# A nanobody interface on a Saccharomycetales glutaredoxin domain-containing protein

The surface covered by this nanobody (VHH) consisted of a short stretch of β-sheet, its adjoining loops and the helices on either side. It belonged to a glutaredoxin domain-containing protein from Saccharomycetales and offered a mixture of hydrophobic, polar and charged side chains. All structures and binding outcomes here were predicted from modeled complexes, not measured.

Target sequence: MFQWFTSWFKSEPVSPELKKDIESTISSNKVVVYSKSYCPYCSSTKDLLSKYNQNFKLIELDTLSNGSTIQNALQEITGQRTVPNIFINGKHIGGNSDLQTLNSQGKLQSLLN

Starting nanobody: EVQLVESGGGVVQPGGSLRLSCAASGFTIKYFNLYWYRQAAGIERELIASIDISGSTDYVDSVKGRFTISRDNSENTMYLQMNSLRAEDTGLYYCAREKPGRLLGSLSGDPDNVYWGQGTLVTVSS

Co-folded model of the target and the binder:
């Protein structure tokens, strides 16, 4: 009895279908940003990409009912649960500080080409 | 937790072959560039091979034509096929994944720059 009540309050398990959807998103878009709309680091990422006039696929996790489950899936596939969670050309880049580091090293433009 | 576990090392005669494996857990290798390093006694770890997410490979001159890096995304495993082994190839072999925001070529074995495996020993002796 008590066991299934606690199951109802937990986030859903990461399904193979969800991982496939995430994989499709990452492979179909040059730049993907998993984000939360209120996060300042996510805003910094969006601002930087916009300075390069780079279109990007934006997924605002805080607006999705399964946002927490998507974060769990991202942790399973990358080791990172935090936002922003950034992919470019199918490669995991990391978060905002990682993107800013690539930019300060003069390497972001070539990665976006 | 990101982990890398090397296996397949051993003792082999000059001219022999070995195949090293790197089993990854805590991440899916498909989204990451991967590397093999080696360390002989008294020497810094050196990069010897790389493979990017597209499958493109690169090697240092000393192993070019003898070693082949590959990846199997379905097994979450990277490999190093080592042929025509020489005494100079003796050492600890490590697989590695760069930490976010780090660059190949800045690596000197500093754990702050990569996720390392524990290494597998290759001994080439007659």
């Amino acid at each position: 009895m008590f066991q299934w009540f606690t199951s109802w309050f937990k986030s859903e398990p990461v399904s193979p279908e969800l991982k496939k959807d995430i994989e499709s998103t990452i492979s179909s878009n040059k730049v993907v940003v998993y984000s939360k709309s209120y996060c300042p680091y996510c805003s910094s990422t969006k601002d930087l990409l916009s300075k390069y006039n780079q279109n990007f696929k934006l997924i605002e996790l805080d607006t999705l009912s399964n946002g927490s489950t998507i974060q769990n899936a991202l942790q399973e596939i990358t080791g990172q649960r935090t936002v922003p969670n950034i992919f470019i050309n199918g490669k995991h880049i990391g978060g905002n500080s990682d993107l800013q580091t690539l930019n300060s090293q003069g390497k972001l433009q070539s990665l976006l080409n | 937790e990101v982990q890398l576990v090397e296996s397949g090392g051993g003792v082999v005669q000059p001219g022999g072959s070995l195949r090293l494996s790197c089993a990854a857990s805590g991440f899916t290798i498909k989204y990451f560039n991967l590397y093999w390093y080696r360390q002989a006694a008294g020497i810094e770890r050196e990069l010897i091979a790389s493979i990017d997410i597209s499958g493109s490979t690169d090697y240092v001159d000393s192993v070019k034509g003898r070693f082949t890096i590959s990846r199997d995304n379905s097994e979450n495993t990277m490999y190093l096929q080592m042929n025509s082994l020489r005494a100079e190839d003796t050492g600890l072999y490590y697989c590695a994944r760069e930490k976010p925001g780090r660059l190949l070529g800045s690596l000197s074995g500093d754990p702050d720059n990569v996720y390392w495996g524990q290494g597998t020993l290759v001994t080439v002796s007659s």

Residues are numbered sequentially along each chain, not by an antibody scheme. At the start, the binder's CDR1 lay against target E23, I26, I77, T78, F87, K91 and H92. CDR2 met target G90 and K91 through I53, and CDR3 reached target D98, L102 and K107. A script chose the mutations, and each candidate was compared with the parent sequence, the best design up to that point.

## The CDR1 aromatics and CDR3 position 103

Y31F/L103R was predicted to be neutral, and the starting nanobody remained the parent sequence. Binder Y31 had rested against target I26, I77 and F87, with a hydrogen bond between its backbone and that of target H92. Phenylalanine kept that bond and both isoleucine contacts but traded F87 for target E23, which lost its salt bridge to binder K30. In CDR3, arginine gave up the leucine's packing against target L102 and K107 and put a positive charge near that lysine. These apparent losses did not explain the unchanged outcome.

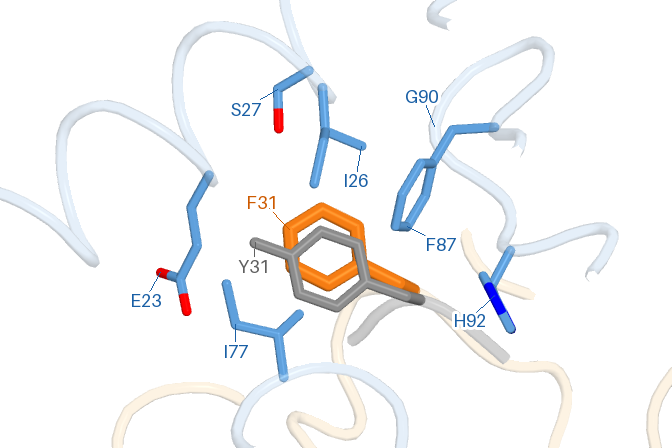
Y31F is shown near target E23, I26, I77, F87 and H92, with the old side chain gray, the new one orange and target residues blue. These views use one predicted model apiece and draw its polar contacts as dashes; the text goes by what most predictions agree on, which may be fewer bonds.

F32Y/R97S was predicted to be strongly deleterious. Binder F32 in CDR1 had lain against target T78 and H92, while R97 in CDR3 only grazed T78. The candidate could not be placed reliably on the target, and the effects of adding a hydroxyl and removing the arginine could not be separated.

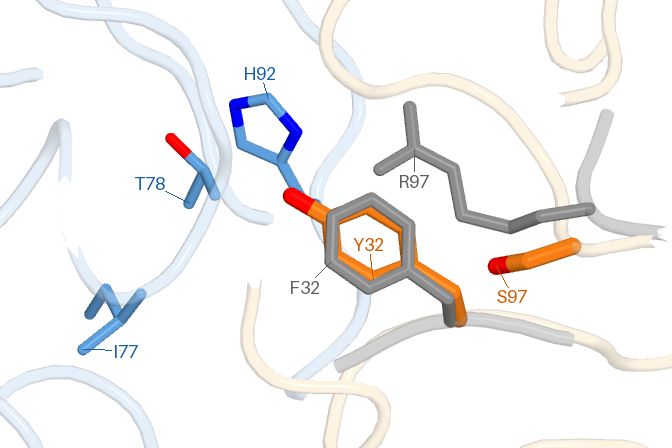
F32Y/R97S is overlaid on the parent's pose beside target I77, T78 and H92.

For F32L alone, the prediction was strongly deleterious. The ring that had met target T78 and H92 was gone, and no dependable binding pose emerged. Since leucine is also hydrophobic, the position probably needed the size or flat face of phenylalanine.

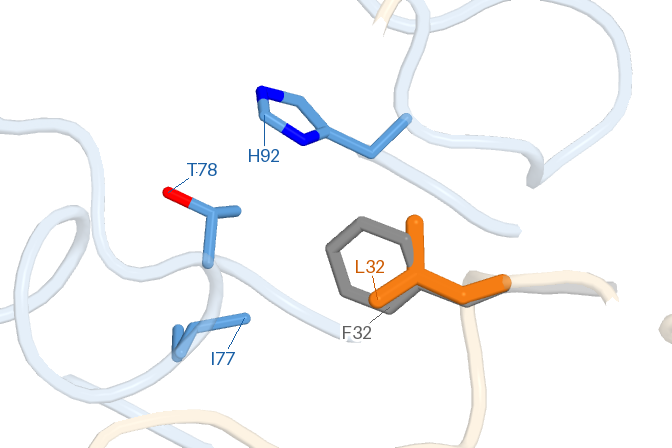
F32L is shown with target I77, T78 and H92.

F27Y, also in CDR1, was predicted to be deleterious. Both the old and the new ring leaned on target T78 at the end of a helix, so the contacts did not account for the difference. The added hydroxyl may have been poorly accommodated there.

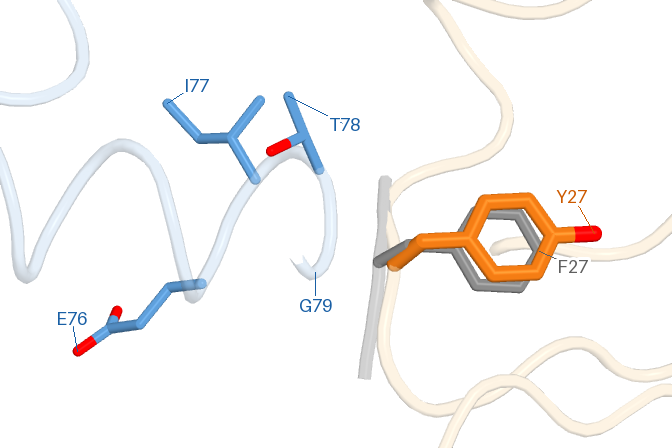
F27Y appears beside target E76, I77, T78 and G79.

The candidate carrying F32P/L103F was predicted to be severely deleterious. Its modeled placement was uncertain. Proline removed the ring from target T78 and H92 and could have distorted CDR1, while phenylalanine added bulk where leucine had met target L102 and K107. Either mutation could have contributed.

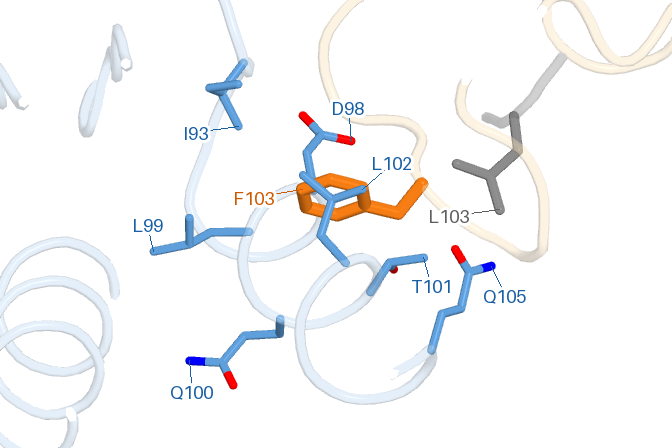
L103F is overlaid on the parent's pose near target I93, D98, T101, L102 and Q105.

F27R gave a strongly deleterious prediction. A flexible, charged side chain replaced the ring that had covered target T78, and the model settled on no reliable complex. Together with F27Y, this suggested that the site preferred a wholly nonpolar partner.

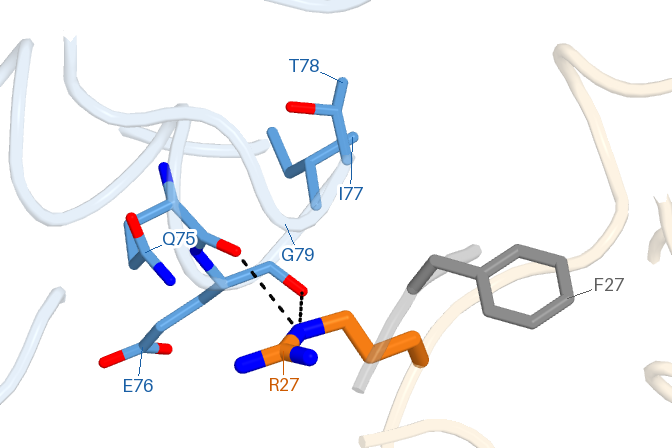
F27R is shown along target residues Q75 to G79.

Y31D/L103F was predicted to be highly deleterious. No trustworthy pose remained from which to read new contacts. Aspartate would offer a small, charged group to the hydrophobic patch of target I26, I77 and F87, a plausible cost, although the simultaneous change beside target L102 and K107 left the cause open.

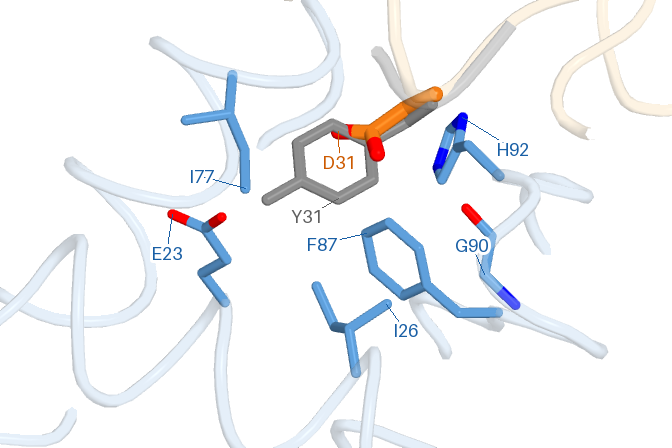
Y31D is overlaid on the parent's pose among target I26, I77, F87 and H92.

On its own, L103Q was predicted to be neutral, and it was not carried forward. Glutamine lost the leucine's contacts with target L102 and K107 and formed no lasting ones in their place. Hydrophobic packing at binder position 103 therefore seemed to contribute little.

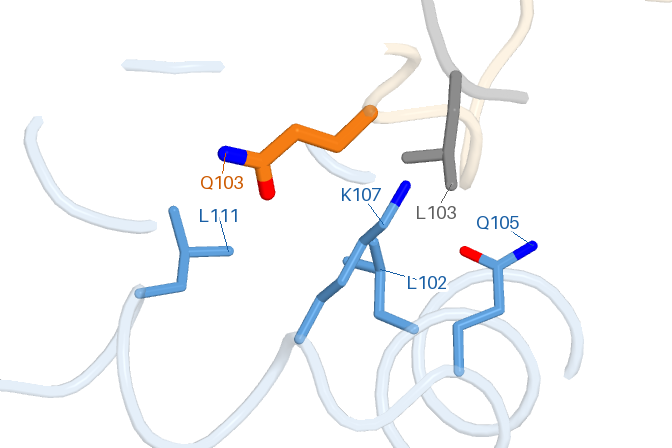
L103Q appears with target L102, Q105, K107 and L111.

## CDR3 positions 100 and 101, alongside CDR1

G101F was predicted to be strongly deleterious. The binder's glycine had only brushed target I93, D98, T101 and Q105, yet with phenylalanine the complex could not be modeled with confidence. There may have been little room for a side chain, or the loop may have needed backbone angles that glycine adopts most easily.

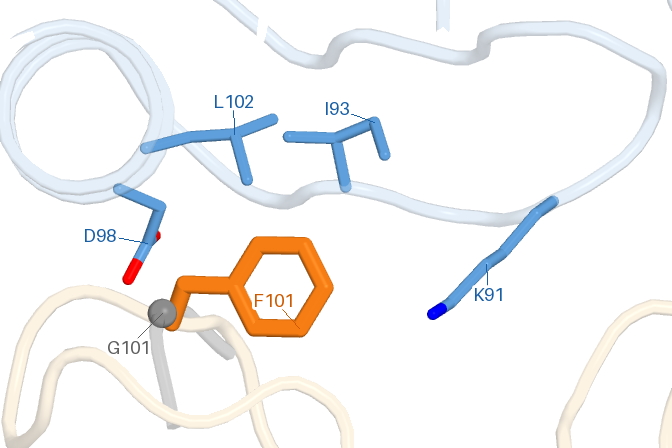
G101F is shown near target K91, I93, D98 and L102.

For Y31W/P100T, the predicted effect was severely deleterious, with no well-defined pose. Tryptophan enlarged the ring facing target I26, I77 and F87, and threonine replaced the proline that had sat against target D98. Crowding in CDR1 and loosening of CDR3 were both possible explanations.

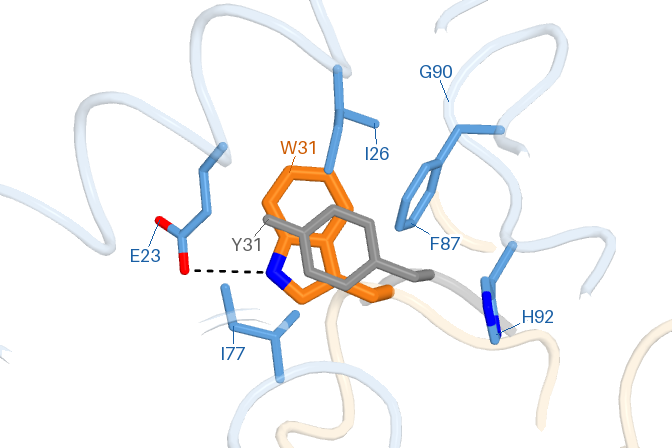
Y31W appears among target E23, I26, I77, F87 and H92.

F32S/P100M was predicted to be highly deleterious. The binder's position on the target became uncertain. Serine was probably too small and polar to stand in for the ring at target T78 and H92, and methionine lacked proline's rigidity beside target D98, but neither mutation was tested alone.

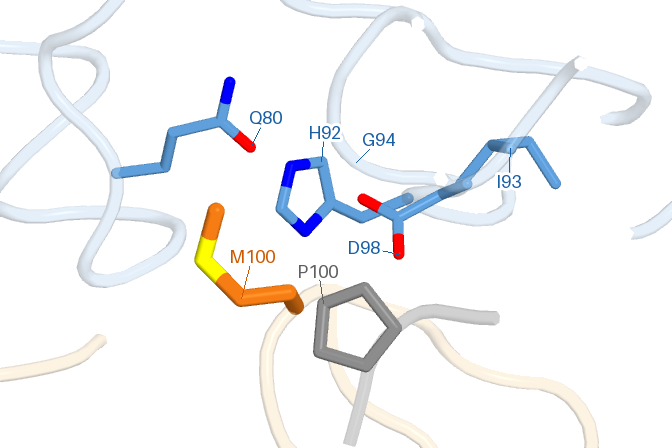
P100M is shown with target Q80, H92, I93, G94 and D98.

The single mutation G101N was predicted to be deleterious. Where glycine had made only glancing contacts, the asparagine residue gained a backbone hydrogen bond to target D98, so the contacts alone did not explain the result. As with G101F, the loop seemed to fit best without a side chain here.

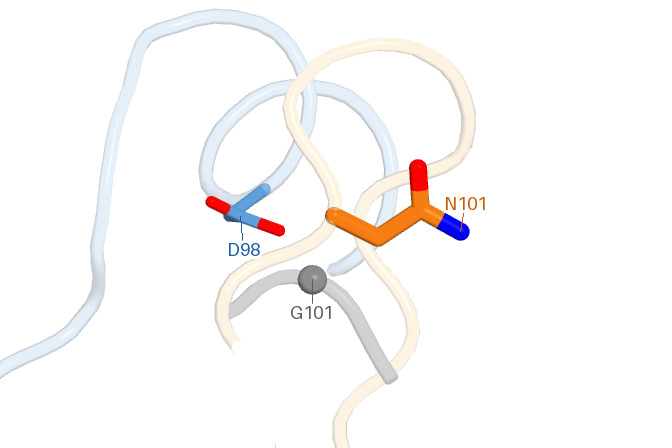
G101N is shown beside target D98, with the parent overlaid on the new pose.

Combined in CDR1, F27M/Y31H was predicted to be strongly deleterious. No convincing complex was obtained. Methionine removed the ring at target T78, while histidine presented a smaller, more polar ring to target I26, I77 and F87. Two neighboring patches of packing may have weakened at once.

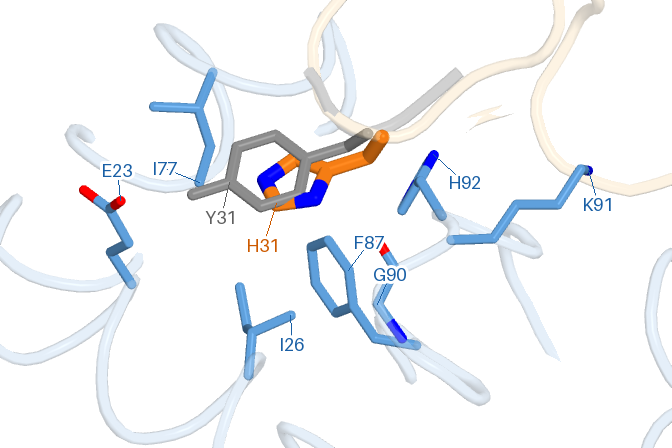
Y31H is overlaid on the parent's pose near target I26, I77, F87 and H92.

Y31F/P100L had a strongly deleterious predicted effect and left the binding pose unresolved. In the earlier neutral candidate, F31 had preserved most of the tyrosine's contacts. Suspicion therefore fell on the loss of proline beside target D98, although P100L was never isolated.

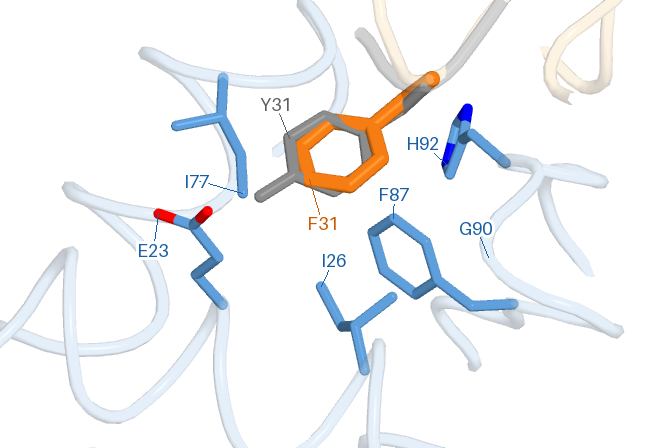
Y31F is overlaid on the parent's pose with target E23, I26, I77, F87 and H92.

## CDR1 against the target helices

T28S was predicted to be beneficial, and this candidate became the parent sequence. Like threonine, serine lay against target I77 and shared a main-chain hydrogen bond with it. The unchanged contacts gave no explanation, but removing the β-branch may have let CDR1 settle more easily against the helix end.

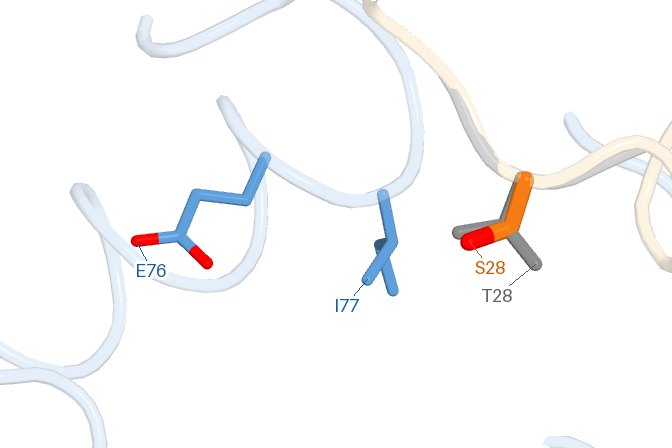
T28S appears beside target E76 and I77.

Added to that parent, G26R/K30R was predicted to be beneficial, and both mutations were kept. Binder position 26 stayed at the fringe, skimming target Q75, E76 and G79 but no longer T78. Binder R30 retained the lysine's packing and salt bridge with target E23. Its broader guanidinium group may have paired better with the carboxylate, or R26 may have been attracted to target E76. Neither mutation could be credited alone.

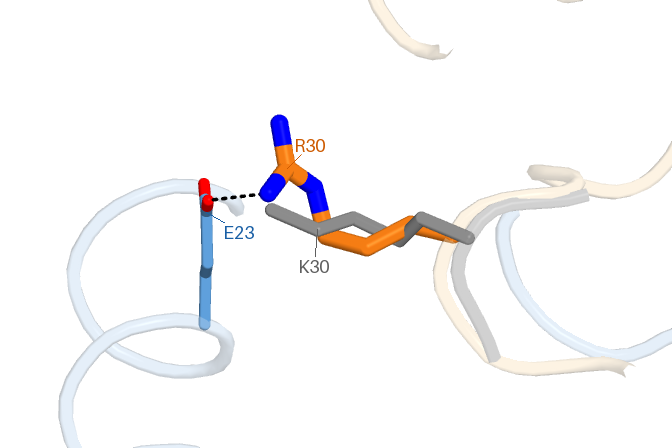
K30R is shown with target E23.

The prediction for F27Y/F32M was severely deleterious. Binder Y27 still met target T78 and also reached G79. M32 kept the contact with target H92 but lost T78, and binder N33 no longer rested on target K91. F27Y alone had been less damaging in an earlier parent, so losing the F32 ring plausibly added to the cost.

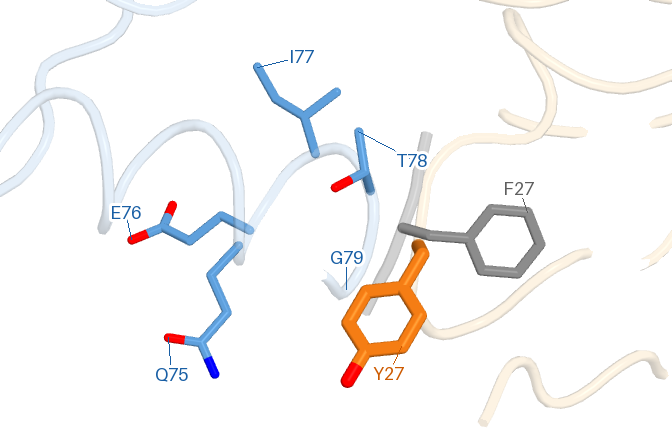
F27Y appears along target residues Q75 to G79.

## The target's lysines and neighboring hydrophobic patch

In CDR3, R102S/L103E was predicted to be beneficial, and the pair entered the parent sequence. Binder R102 had made no persistent contact, whereas S102 formed a backbone hydrogen bond to target K107. In the parent, L103 had made such a bond while lying against target L102 and K107. E103 instead lay against target K107 and L111 and formed a salt bridge with target K91. Removing a positive charge and adding a negative one probably suited these lysines, although the two contributions were not separated.

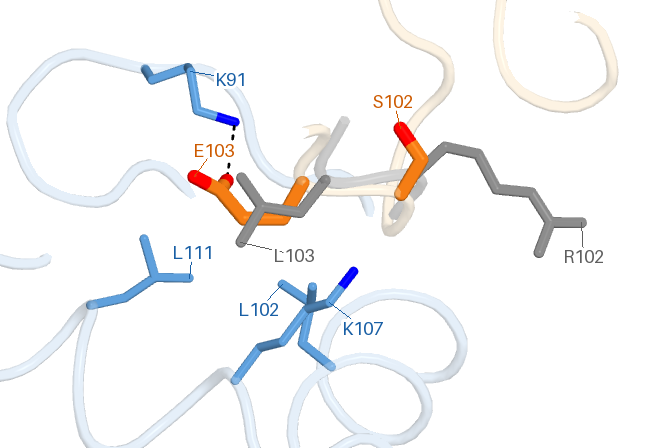
R102S/L103E is shown with target K91, L102, K107 and L111.

Y31R/F32L was predicted to be strongly deleterious and was not kept. The candidate had no reliable pose after losing the rings that had covered target I26, I77, F87, T78 and H92. F32L alone had been very damaging earlier, so any further cost of placing arginine at the hydrophobic patch remained unknown.

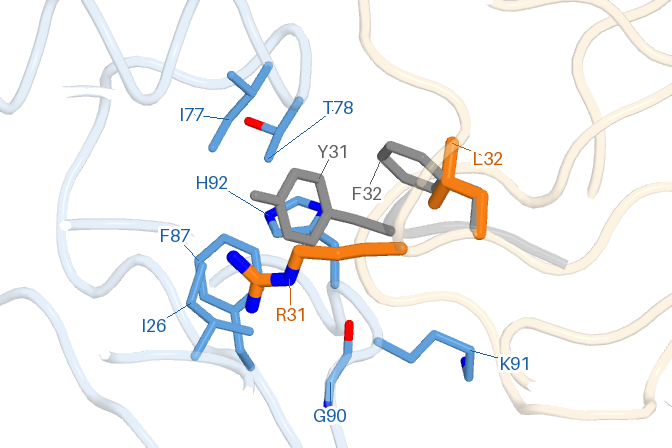
Y31R/F32L is overlaid on the parent's pose near target I26, I77, T78, F87 and H92.

## The whole interface

The best design carried G26R/T28S/K30R/R102S/L103E. Together these mutations were predicted to be strongly beneficial relative to the start, and the interface was modeled with confidence.

Final nanobody: EVQLVESGGGVVQPGGSLRLSCAASRFSIRYFNLYWYRQAAGIERELIASIDISGSTDYVDSVKGRFTISRDNSENTMYLQMNSLRAEDTGLYYCAREKPGSELGSLSGDPDNVYWGQGTLVTVSS

Three unmutated CDR3 residues also made polar contacts in this complex. Binder R97 hydrogen-bonded to the backbone of target T78, binder E98 formed a salt bridge with target K91, and binder G101 shared a main-chain hydrogen bond with target I93.

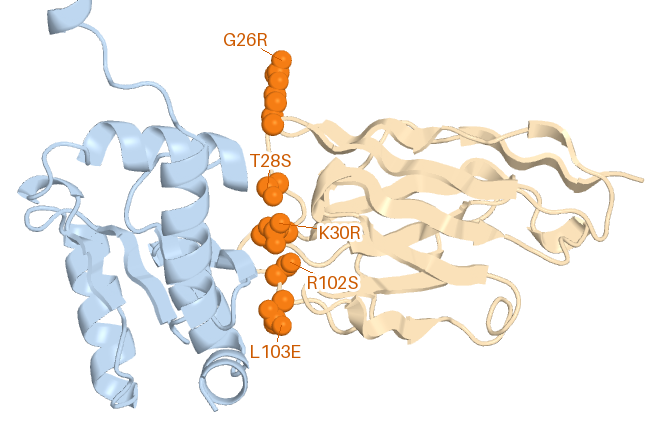
The whole final complex is shown with the target pale blue, the binder pale orange and side chains that differ from the start as orange spheres.

The predictions favored an aromatic core in the binder's CDR1: phenylalanine at 27 and 32 against target T78 and, for 32, H92, and tyrosine or perhaps phenylalanine at 31 over target I26 and I77. Around it they favored serine at 28 and the arginine pair at 26 and 30, with R30 facing target E23. In CDR3 they favored glycine at 101, probably proline at 100, and serine with glutamate at 102 and 103 near target K91 and K107.

They argued against replacing the CDR1 rings with nonaromatic residues, adding a hydroxyl at 27 or putting a side chain at 101. Replacing P100 also looked unfavorable, though it was only ever changed alongside a CDR1 mutation.